The target was an HTH iclR-type domain-containing protein.

Target sequence: MDEKKEKNNDELSDMLPTEVMERINLGVVGVSLSMYEEGMTLDELAEVTGIKHDSVKKCLNYLINNRMVKQISVKNTYKVVNFKKMLTLLIELGLIFPISEFKKQPKD

Starting antibody Fv, with heavy (HC) and light (LC) chains each numbered sequentially: VH: QVQLQQWGAGLLKPSETLSLTCAVYGGSIDGNIWSWIRQPPGKGLEWIGEILSSGITNYNPSLKSRVTMSVDTSKNQFSLKVSSVTAADTAVYFCARFDRKKGAIDVWGKGTTVTVSS VL: QSVLTQPPSASGTPGQRVSISCSGSSSNYFINFVWWYQQLPGTAPKLLIFFNKKRPSGVPDRFSGSKSGTSASLAISGLRSEDEADYYCAAVDFSILGRVFGTGTKVTVL

A model of the two together, with the target as the first chain:
């Protein structure tokens, strides 16, 4: 699928184990979903990220269980509900570096 | 391969609405992300926003209150409107395709020059 | 406002190496991937580098990208007259949830 996207050069290592690939997928899904405030369906997320549907579902389940994302069942869409927690996750995954330690958080 | 053709009115008065259309050839609008970018004369590139074929959008926050994008899948076209224009909206406007595998805008239209008169 | 800062200009003689830096404003959280675009006079931009270091098909290997911490760089080795163009970095700014282009660098071949 889009493994080359997640295995990007020396920052993410060419010899990534499966657990690290899942963390990369989680970060990509998190960023993509954050960029669309109205939320996205599973199909839209898979199209935007290029990640397999099953892997996207896994990422969404993690984000829902950790209360960063909510499923809106009427439209079958997923939406970020805690941007501060999402930002913290992306920093932990190494996808964001804080440029200023006193920088204002993204909108909640 | 994929080619983009864009058109729209190039000369506007302040307070009018800018309206541009981009047609997609050599590929389908479905399954892709479509972008608008502008470049004021002698200045850099500014991302305006993007739209999926489903109609879901993400707009540059600095323009969001004035920008509307839409997709017409039956015509294989997408469009941009910018309301309440001023001289600051004078620019070359590009439509483009976002390639998810590269995470990047990779196919660009030729641009449409839009001038907002004083 | 979200800004990716580049030097306004860079220059070199044919055969030399030119490097262009790209750094995000200190108040914003940028995603750790940078893209580079080349814009020849009177044309639309062309993707030169994606995901920090990768080159699309058709881009010569004398163009290379790198990223260290919050700073990214594009290098042009073996500089040629056809490299005279404007160069833009780009990134995703999580603080505004949007895509940002750098301020641009005009490369001149002396």
């Amino acid at each position: 699928m889009d493994e080359k996207k997640e295995k990007n050069n020396d920052e993410l290592s060419d010899m990534l184990p499966t657990e690290v690939m899942e963390r990369i997928n989680l970060g990509v899904v998190g960023v993509s979903l954050s960029m669309y405030e109205e939320g996205m369906t599973l199909d839209e997320l898979a199209e935007v990220t290029g990640i397999k549907h099953d892997s996207v579902k896994k990422c969404l389940n993690y984000l829902i269980n950790n209360r960063m994302v909510k499923q809106i069942s009427v439209k079958n869409t997923y939406k970020v509900v805690n941007f501060k927690k999402m930002l913290t996750l992306l920093i932990e995954l190494g996808l964001i570096f804080p440029i200023s330690e006193f920088k204002k958080q993204p909108k909640d | 391969q994929v080619q983009l053709q864009q058109w729209g009115a190039g000369l506007l008065k302040p307070s009018e609405t800018l309206s541009l259309t981009c047609a997609v050839y050599g590929g389908s609008i479905d399954g892709n992300i479509w972008s608008w970018i502008r470049q004021p004369p002698g200045k850099g590139l500014e991302w305006i926003g993007e739209i999926l074929s489903s109609g879901i959008t993400n707009y540059n926050p600095s323009l969001k209150s004035r920008v509307t994008m839409s997709v017409d899948t039956s015509k294989n076209q997408f469009s941009l409107k910018v309301s309440s224009v001023t001289a600051a909206d004078t620019a070359v406007y590009f439509c483009a395709r976002f390639d998810r595998k590269k995470g990047a805008i990779d196919v660009w239209g030729k641009g449409t020059t839009v001038t907002v008169s004083s | 406002q979200s800004v990716l800062t580049q030097p306004p200009s860079a220059s070199g003689t044919p055969g030399q190496r030119v490097s262009i830096s790209c750094s995000g404003s200190s108040s914003n959280y940028f995603i750790n991937f940078v893209w580079w675009y080349q814009q020849l006079p009177g044309t639309a931009p062309k993707l030169l580098i994606f995901f920090n270091k990768k080159r699309p098909s058709g881009v010569p290997d004398r163009f290379s990208g790198s990223k260290s911490g919050t700073s990214a760089s594009l290098a042009i080795s073996g500089l040629r007259s056809e490299d005279e163009a404007d160069y833009y970095c780009a990134a995703v700014d999580f603080s505004i949830l949007g895509r940002v282009f750098g301020t641009g660098t005009k490369v001149t071949v002396l």

All structures and changes in binding were computed predictions, not laboratory measurements.

## Trial 1: LC Asn32 to leucine

The predicted verdict on leucine in place of LC Asn32 was greatly reduced binding. In the starting design, this CDR-L1 asparagine lay against target Leu95, Ile96 and Phe97. Its side chain hydrogen-bonded to the backbone of target Gly94, and its main chain to that of Leu95. The mutant could not be placed reliably on the target. Leucine is similar in size but has no amide, which suggested that filling the space was not enough. The starting design remained the parent sequence.

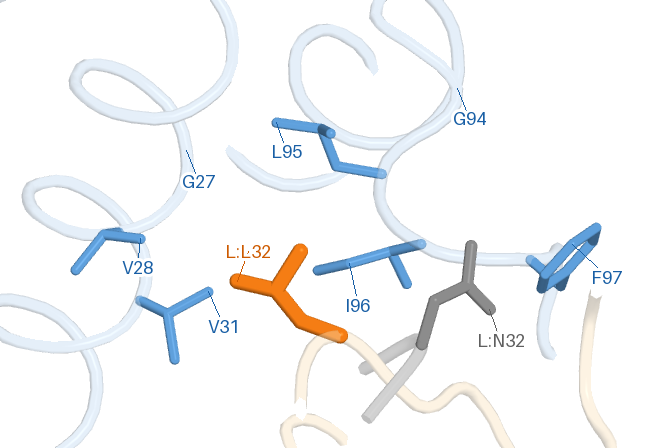
Leucine (orange) in place of LC Asn32 (gray), with target residues in blue, including Gly94, Leu95, Ile96 and Phe97. These views use one predicted model apiece and draw its polar contacts as dashes; only those that persist from model to model count as bonds in the text.

## Trial 2: LC Lys53 to arginine

The modeled complex suggested that arginine in place of LC Lys53 left binding about the same as in the parent sequence. Neither residue made a lasting contact from this CDR-L2 position, and the exchange preserved the positive charge. Elsewhere, LC Tyr29 gained a contact with target Ile91, to no evident benefit. The mutation was not kept.

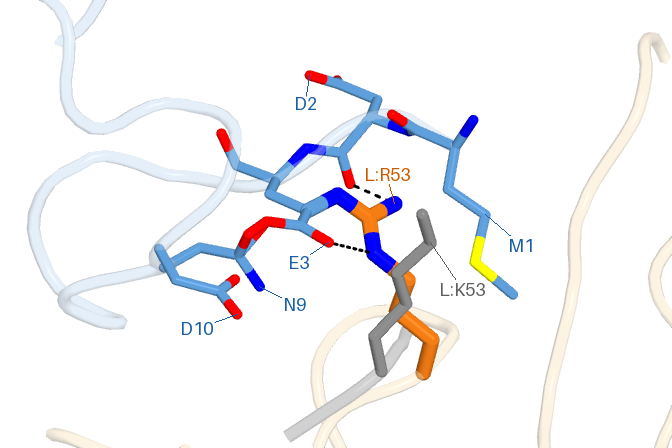
Arginine in place of LC Lys53, with target Met1, Asp2, Glu3, Asn9 and Asp10.

## Trial 3: HC Ile56 to serine

The mutant with serine in place of HC Ile56 looked like an improvement in predicted binding. The CDR-H2 isoleucine had rested against target Tyr36, whereas serine only grazed Tyr36 and Gly39. HC Leu52 lost its packing against target Glu44 and Val48, and HC Ser54 its packing against Glu44, while LC Phe94 gained a contact with target Met86.

These contacts did not readily explain the gain. A small polar side chain may simply have been easier to accommodate beside this target loop. The mutant became the parent sequence.

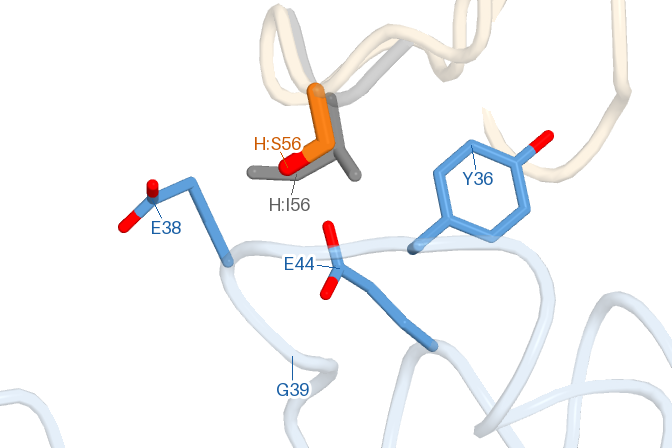
Serine in place of HC Ile56, with target Tyr36, Glu38, Gly39 and Glu44.

## Trial 4: HC Asp30 to serine

The model suggested that serine in place of HC Asp30 had little effect on recognition of the target. This CDR-H1 position had no stable partner with either side chain, so its charge probably mattered little. Added contacts of LC Tyr29 with target Ile91 and of LC Ile31 with target Val31 brought no clear advantage. The parent sequence was retained.

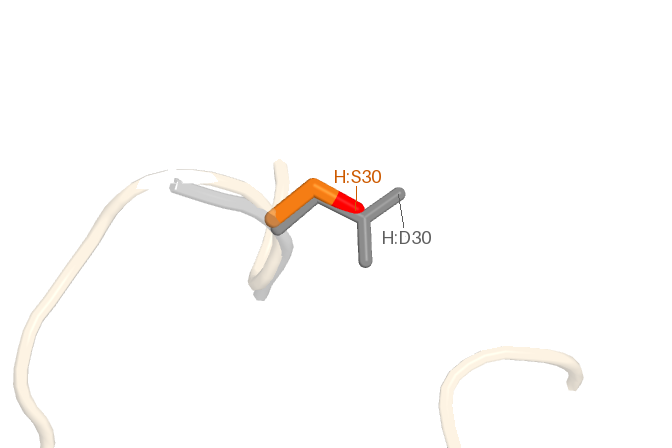
Serine in place of HC Asp30, with no target residue near enough to be drawn.

## Trial 5: HC Leu52 to phenylalanine

Phenylalanine in place of HC Leu52 severely compromised predicted affinity for the target. In the parent sequence, this CDR-H2 leucine nestled against target Tyr36 and Met40. The mutant gave no dependable binding geometry, so its contacts could not be read. Since both residues are hydrophobic, the likely difficulty was shape, with a broad, rigid ring unable to fit where a branched chain had. Leucine was kept.

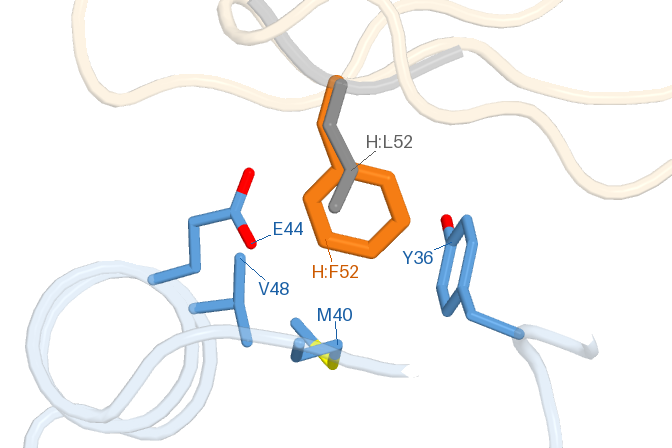
Phenylalanine in place of HC Leu52, laid onto the parent's pose, with target Tyr36, Met40, Glu44 and Val48.

## Trial 6: HC Ser56 to phenylalanine

With phenylalanine in place of HC Ser56, the binder was expected to show a large loss in affinity relative to the parent sequence. Serine had only brushed target Tyr36 and Gly39, and with the aromatic ring no convincing complex emerged. Serine had now outperformed two larger, nonpolar residues here, consistent with a site that disfavored hydrophobic bulk. It stayed in the parent sequence.

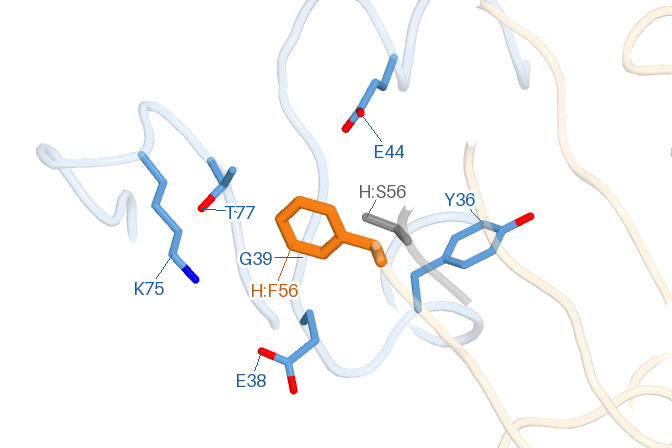
Phenylalanine in place of HC Ser56, with target residues including Tyr36, Glu38, Gly39 and Glu44.

## Trial 7: LC Asn32 to proline

The computed verdict on proline in place of LC Asn32 was much weaker binding. The mutant's placement on the target was uncertain. Proline has neither the side-chain amide that had bonded to target Gly94 nor a backbone NH, and its ring restricts the main chain. It may therefore also have disturbed the backbone pairing with target Leu95. The mutation was set aside.

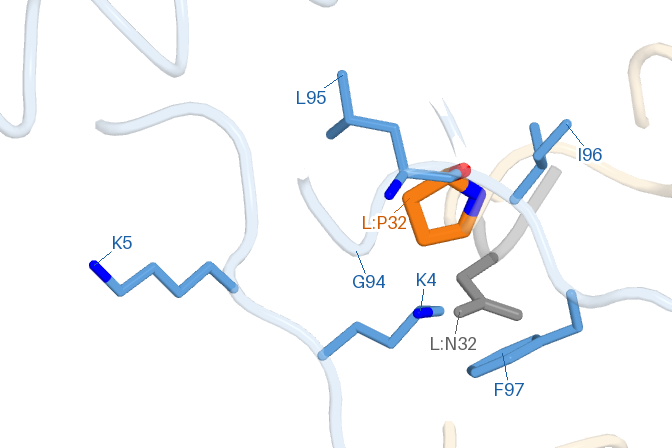
Proline in place of LC Asn32, with target residues including Gly94, Leu95, Ile96 and Phe97.

## Trial 8: HC Phe98 to tryptophan

The modeled complex suggested that tryptophan in place of HC Phe98 tightened binding relative to the parent sequence. Phenylalanine had made no consistent contact from this CDR-H3 position, but the larger indole reached Val48 on a target helix. In the other chain, LC Ser26 gained a contact with target Phe102 and LC Ile31 with target Val31, while target Ile99 exchanged LC Thr70 for LC Tyr29 as its partner.

Covering more of the nonpolar valine plausibly helped, although the LC adjustments may have contributed. This mutant, which also carried HC Ser56, became the parent sequence.

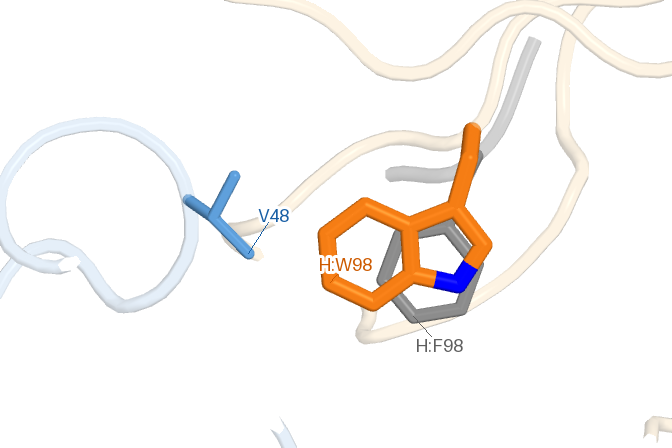
Tryptophan in place of HC Phe98, with target Val48.

## Trial 9: LC Asn32 to phenylalanine

In the prediction, the mutant with phenylalanine in place of LC Asn32 looked like a long step backward. It kept the main-chain hydrogen bond to target Leu95 and still lay against Leu95 and Phe97, but lost the bond to Gly94 and the contact with Ile96. The binder also shifted on the target. LC Ser26 and LC Thr70 moved from target Phe102 to Ile99, which LC Tyr29 no longer touched. The ring apparently could not compensate for the missing amide, and the parent sequence stood.

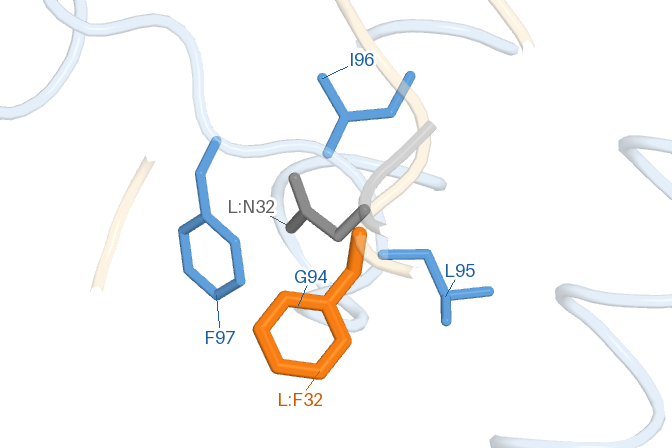
Phenylalanine in place of LC Asn32, with target Gly94, Leu95, Ile96 and Phe97.

## Trial 10: HC Asp30 to serine

The model suggested that serine in place of HC Asp30, now alongside HC Trp98, left recognition essentially unaffected. Once more, neither side chain engaged the target steadily. LC Phe33 lost its contact with target Leu95 at no apparent cost. Aspartate was retained.

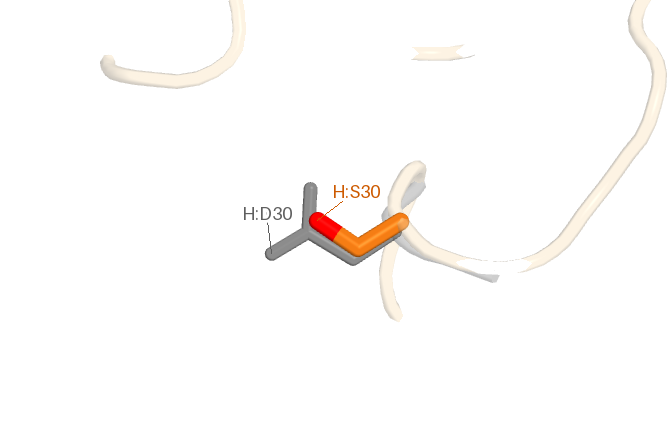
Serine in place of HC Asp30, with no target residue within drawing range.

## Trial 11: HC Glu50 to alanine

Alanine in place of HC Glu50 sharply lowered computed affinity for the target. The CDR-H2 glutamate had both hydrogen-bonded to target Tyr36 and pressed against it, and without it the model found no trustworthy arrangement of the complex. A methyl group offers neither the reach nor the hydrogen-bond acceptors of glutamate, so the mutation probably removed an important anchor for the tyrosine. It was not carried forward.

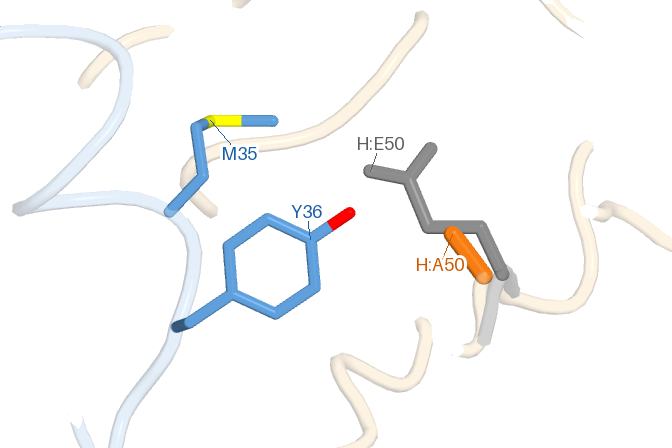
Alanine in place of HC Glu50, laid onto the parent's pose, with target Met35 and Tyr36.

## Trial 12: LC Asn32 to leucine

With leucine in place of LC Asn32, this time in the parent sequence bearing HC Ser56 and HC Trp98, the binder showed a large predicted loss in affinity. Asparagine had held the target backbone at Gly94 and Leu95, whereas leucine again yielded no well-defined complex. The two HC mutations evidently had not made the asparagine dispensable, and it was kept.

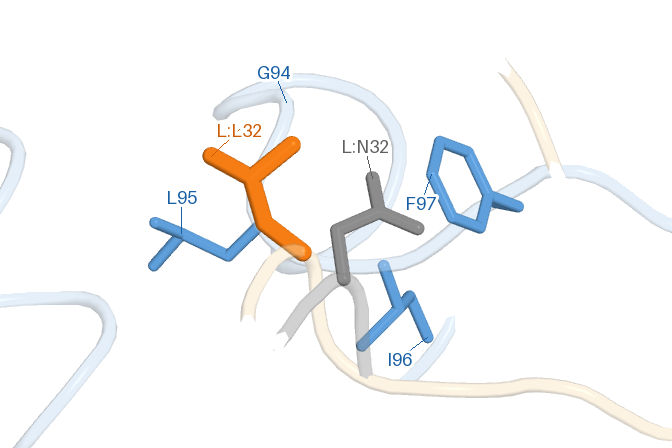
Leucine in place of LC Asn32, with target Gly94, Leu95, Ile96 and Phe97.

## Trial 13: HC Ser54 to tyrosine

The predicted verdict on tyrosine in place of HC Ser54 was a steep fall in binding. The CDR-H2 serine had hydrogen-bonded to target Glu44, while tyrosine merely leaned on it. HC Leu52 regained target Glu44 and Val48, and LC Phe30 formed a main-chain hydrogen bond with target Phe97. However, LC Ser26, Tyr29 and Phe33 lost target Phe102, Ile99 and Leu95, respectively.

Tyrosine carries its hydroxyl much farther from the backbone than serine does, probably too far to meet the same carboxylate. The parent sequence was unchanged.

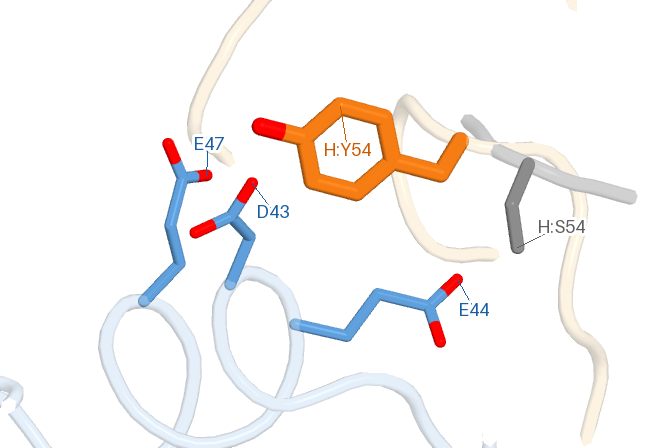
Tyrosine in place of HC Ser54, with target Asp43, Glu44 and Glu47.

## Trial 14: LC Asn32 to glutamine

The modeled complex suggested that glutamine in place of LC Asn32 loosened binding. Glutamine preserved the hydrogen bonds to target Gly94 and Leu95 and the packing against Leu95 and Phe97, but not the contact with Ile96. LC Phe30 gained a main-chain bond to target Phe97, LC Phe94 traded target Met86 for Phe83, and LC Ser26 and Tyr29 lost target Phe102 and Ile99, respectively.

The retained amide may explain why the loss was milder than with leucine, proline or phenylalanine, while the extra methylene probably spoiled the fit. Asparagine remained.

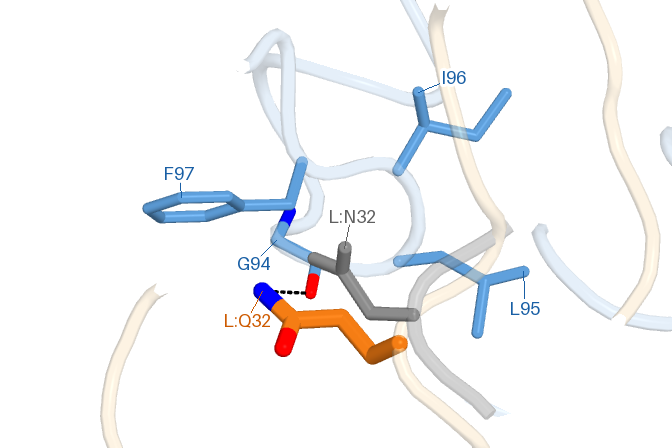
Glutamine in place of LC Asn32, with target Gly94, Leu95, Ile96 and Phe97.

## Trial 15: HC Lys101 to asparagine

The mutant with asparagine in place of HC Lys101 looked about level with the parent sequence in predicted binding. Although the position lay in CDR-H3, neither side chain made a persistent contact with the target, which probably explained the indifference to its charge. The mutation was not adopted.

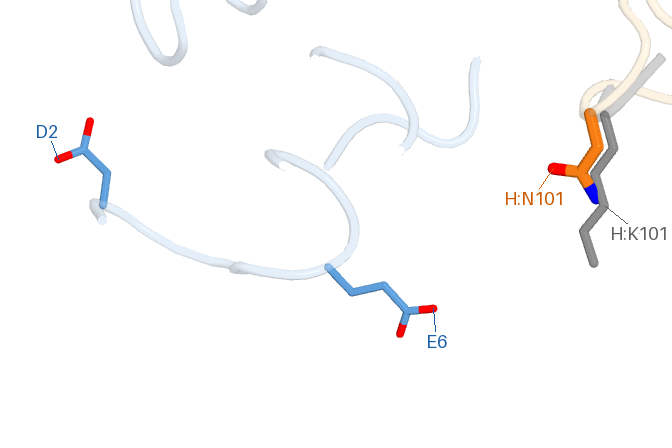
Asparagine in place of HC Lys101, with target Asp2 and Glu6.

## What the predictions favored

The best design carried serine in place of HC Ile56 and tryptophan in place of HC Phe98. Its interface was modeled with confidence, and its predicted binding was far better than that of the starting design.

Final sequence: VH: QVQLQQWGAGLLKPSETLSLTCAVYGGSIDGNIWSWIRQPPGKGLEWIGEILSSGSTNYNPSLKSRVTMSVDTSKNQFSLKVSSVTAADTAVYFCARWDRKKGAIDVWGKGTTVTVSS VL: QSVLTQPPSASGTPGQRVSISCSGSSSNYFINFVWWYQQLPGTAPKLLIFFNKKRPSGVPDRFSGSKSGTSASLAISGLRSEDEADYYCAAVDFSILGRVFGTGTKVTVL

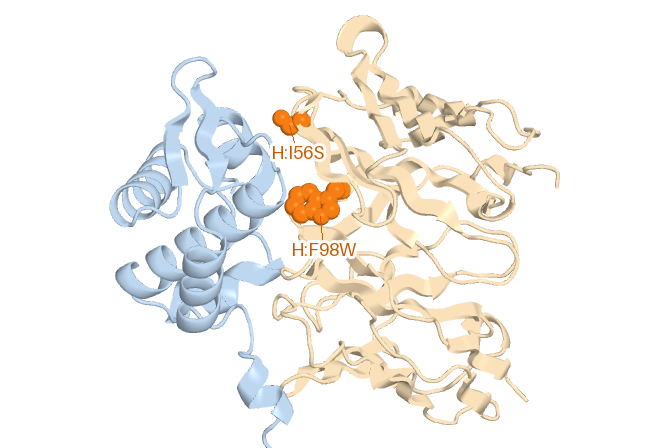
The final complex, with the target in pale blue, the binder in pale orange, and HC Ser56 and HC Trp98 as orange spheres.

Around target Tyr36 and the helix bearing Glu44 and Val48, the predictions favored side chains of closely matched size. These were a hydrogen-bonding glutamate at HC 50, an aliphatic leucine at HC 52, a short hydroxyl at HC 54 and a small polar residue at HC 56. Aromatic rings fared badly at HC 52, 54 and 56, as did alanine at HC 50. Added bulk helped only at HC 98, where tryptophan reached target Val48.

Along the target loop from Gly94 to Phe97, the predictions favored asparagine at LC 32 over every replacement tried, apparently for both its amide and its length. LC Tyr29 and LC Phe94 covered a hydrophobic patch that included target Leu87 and Ile96, while HC Lys64 and HC Arg100 formed salt bridges with target Glu37 and Glu47, respectively, although no trial tested these binder positions. Mutations at HC 30, HC 101 and LC 53, which lacked stable target contacts, made little predicted difference.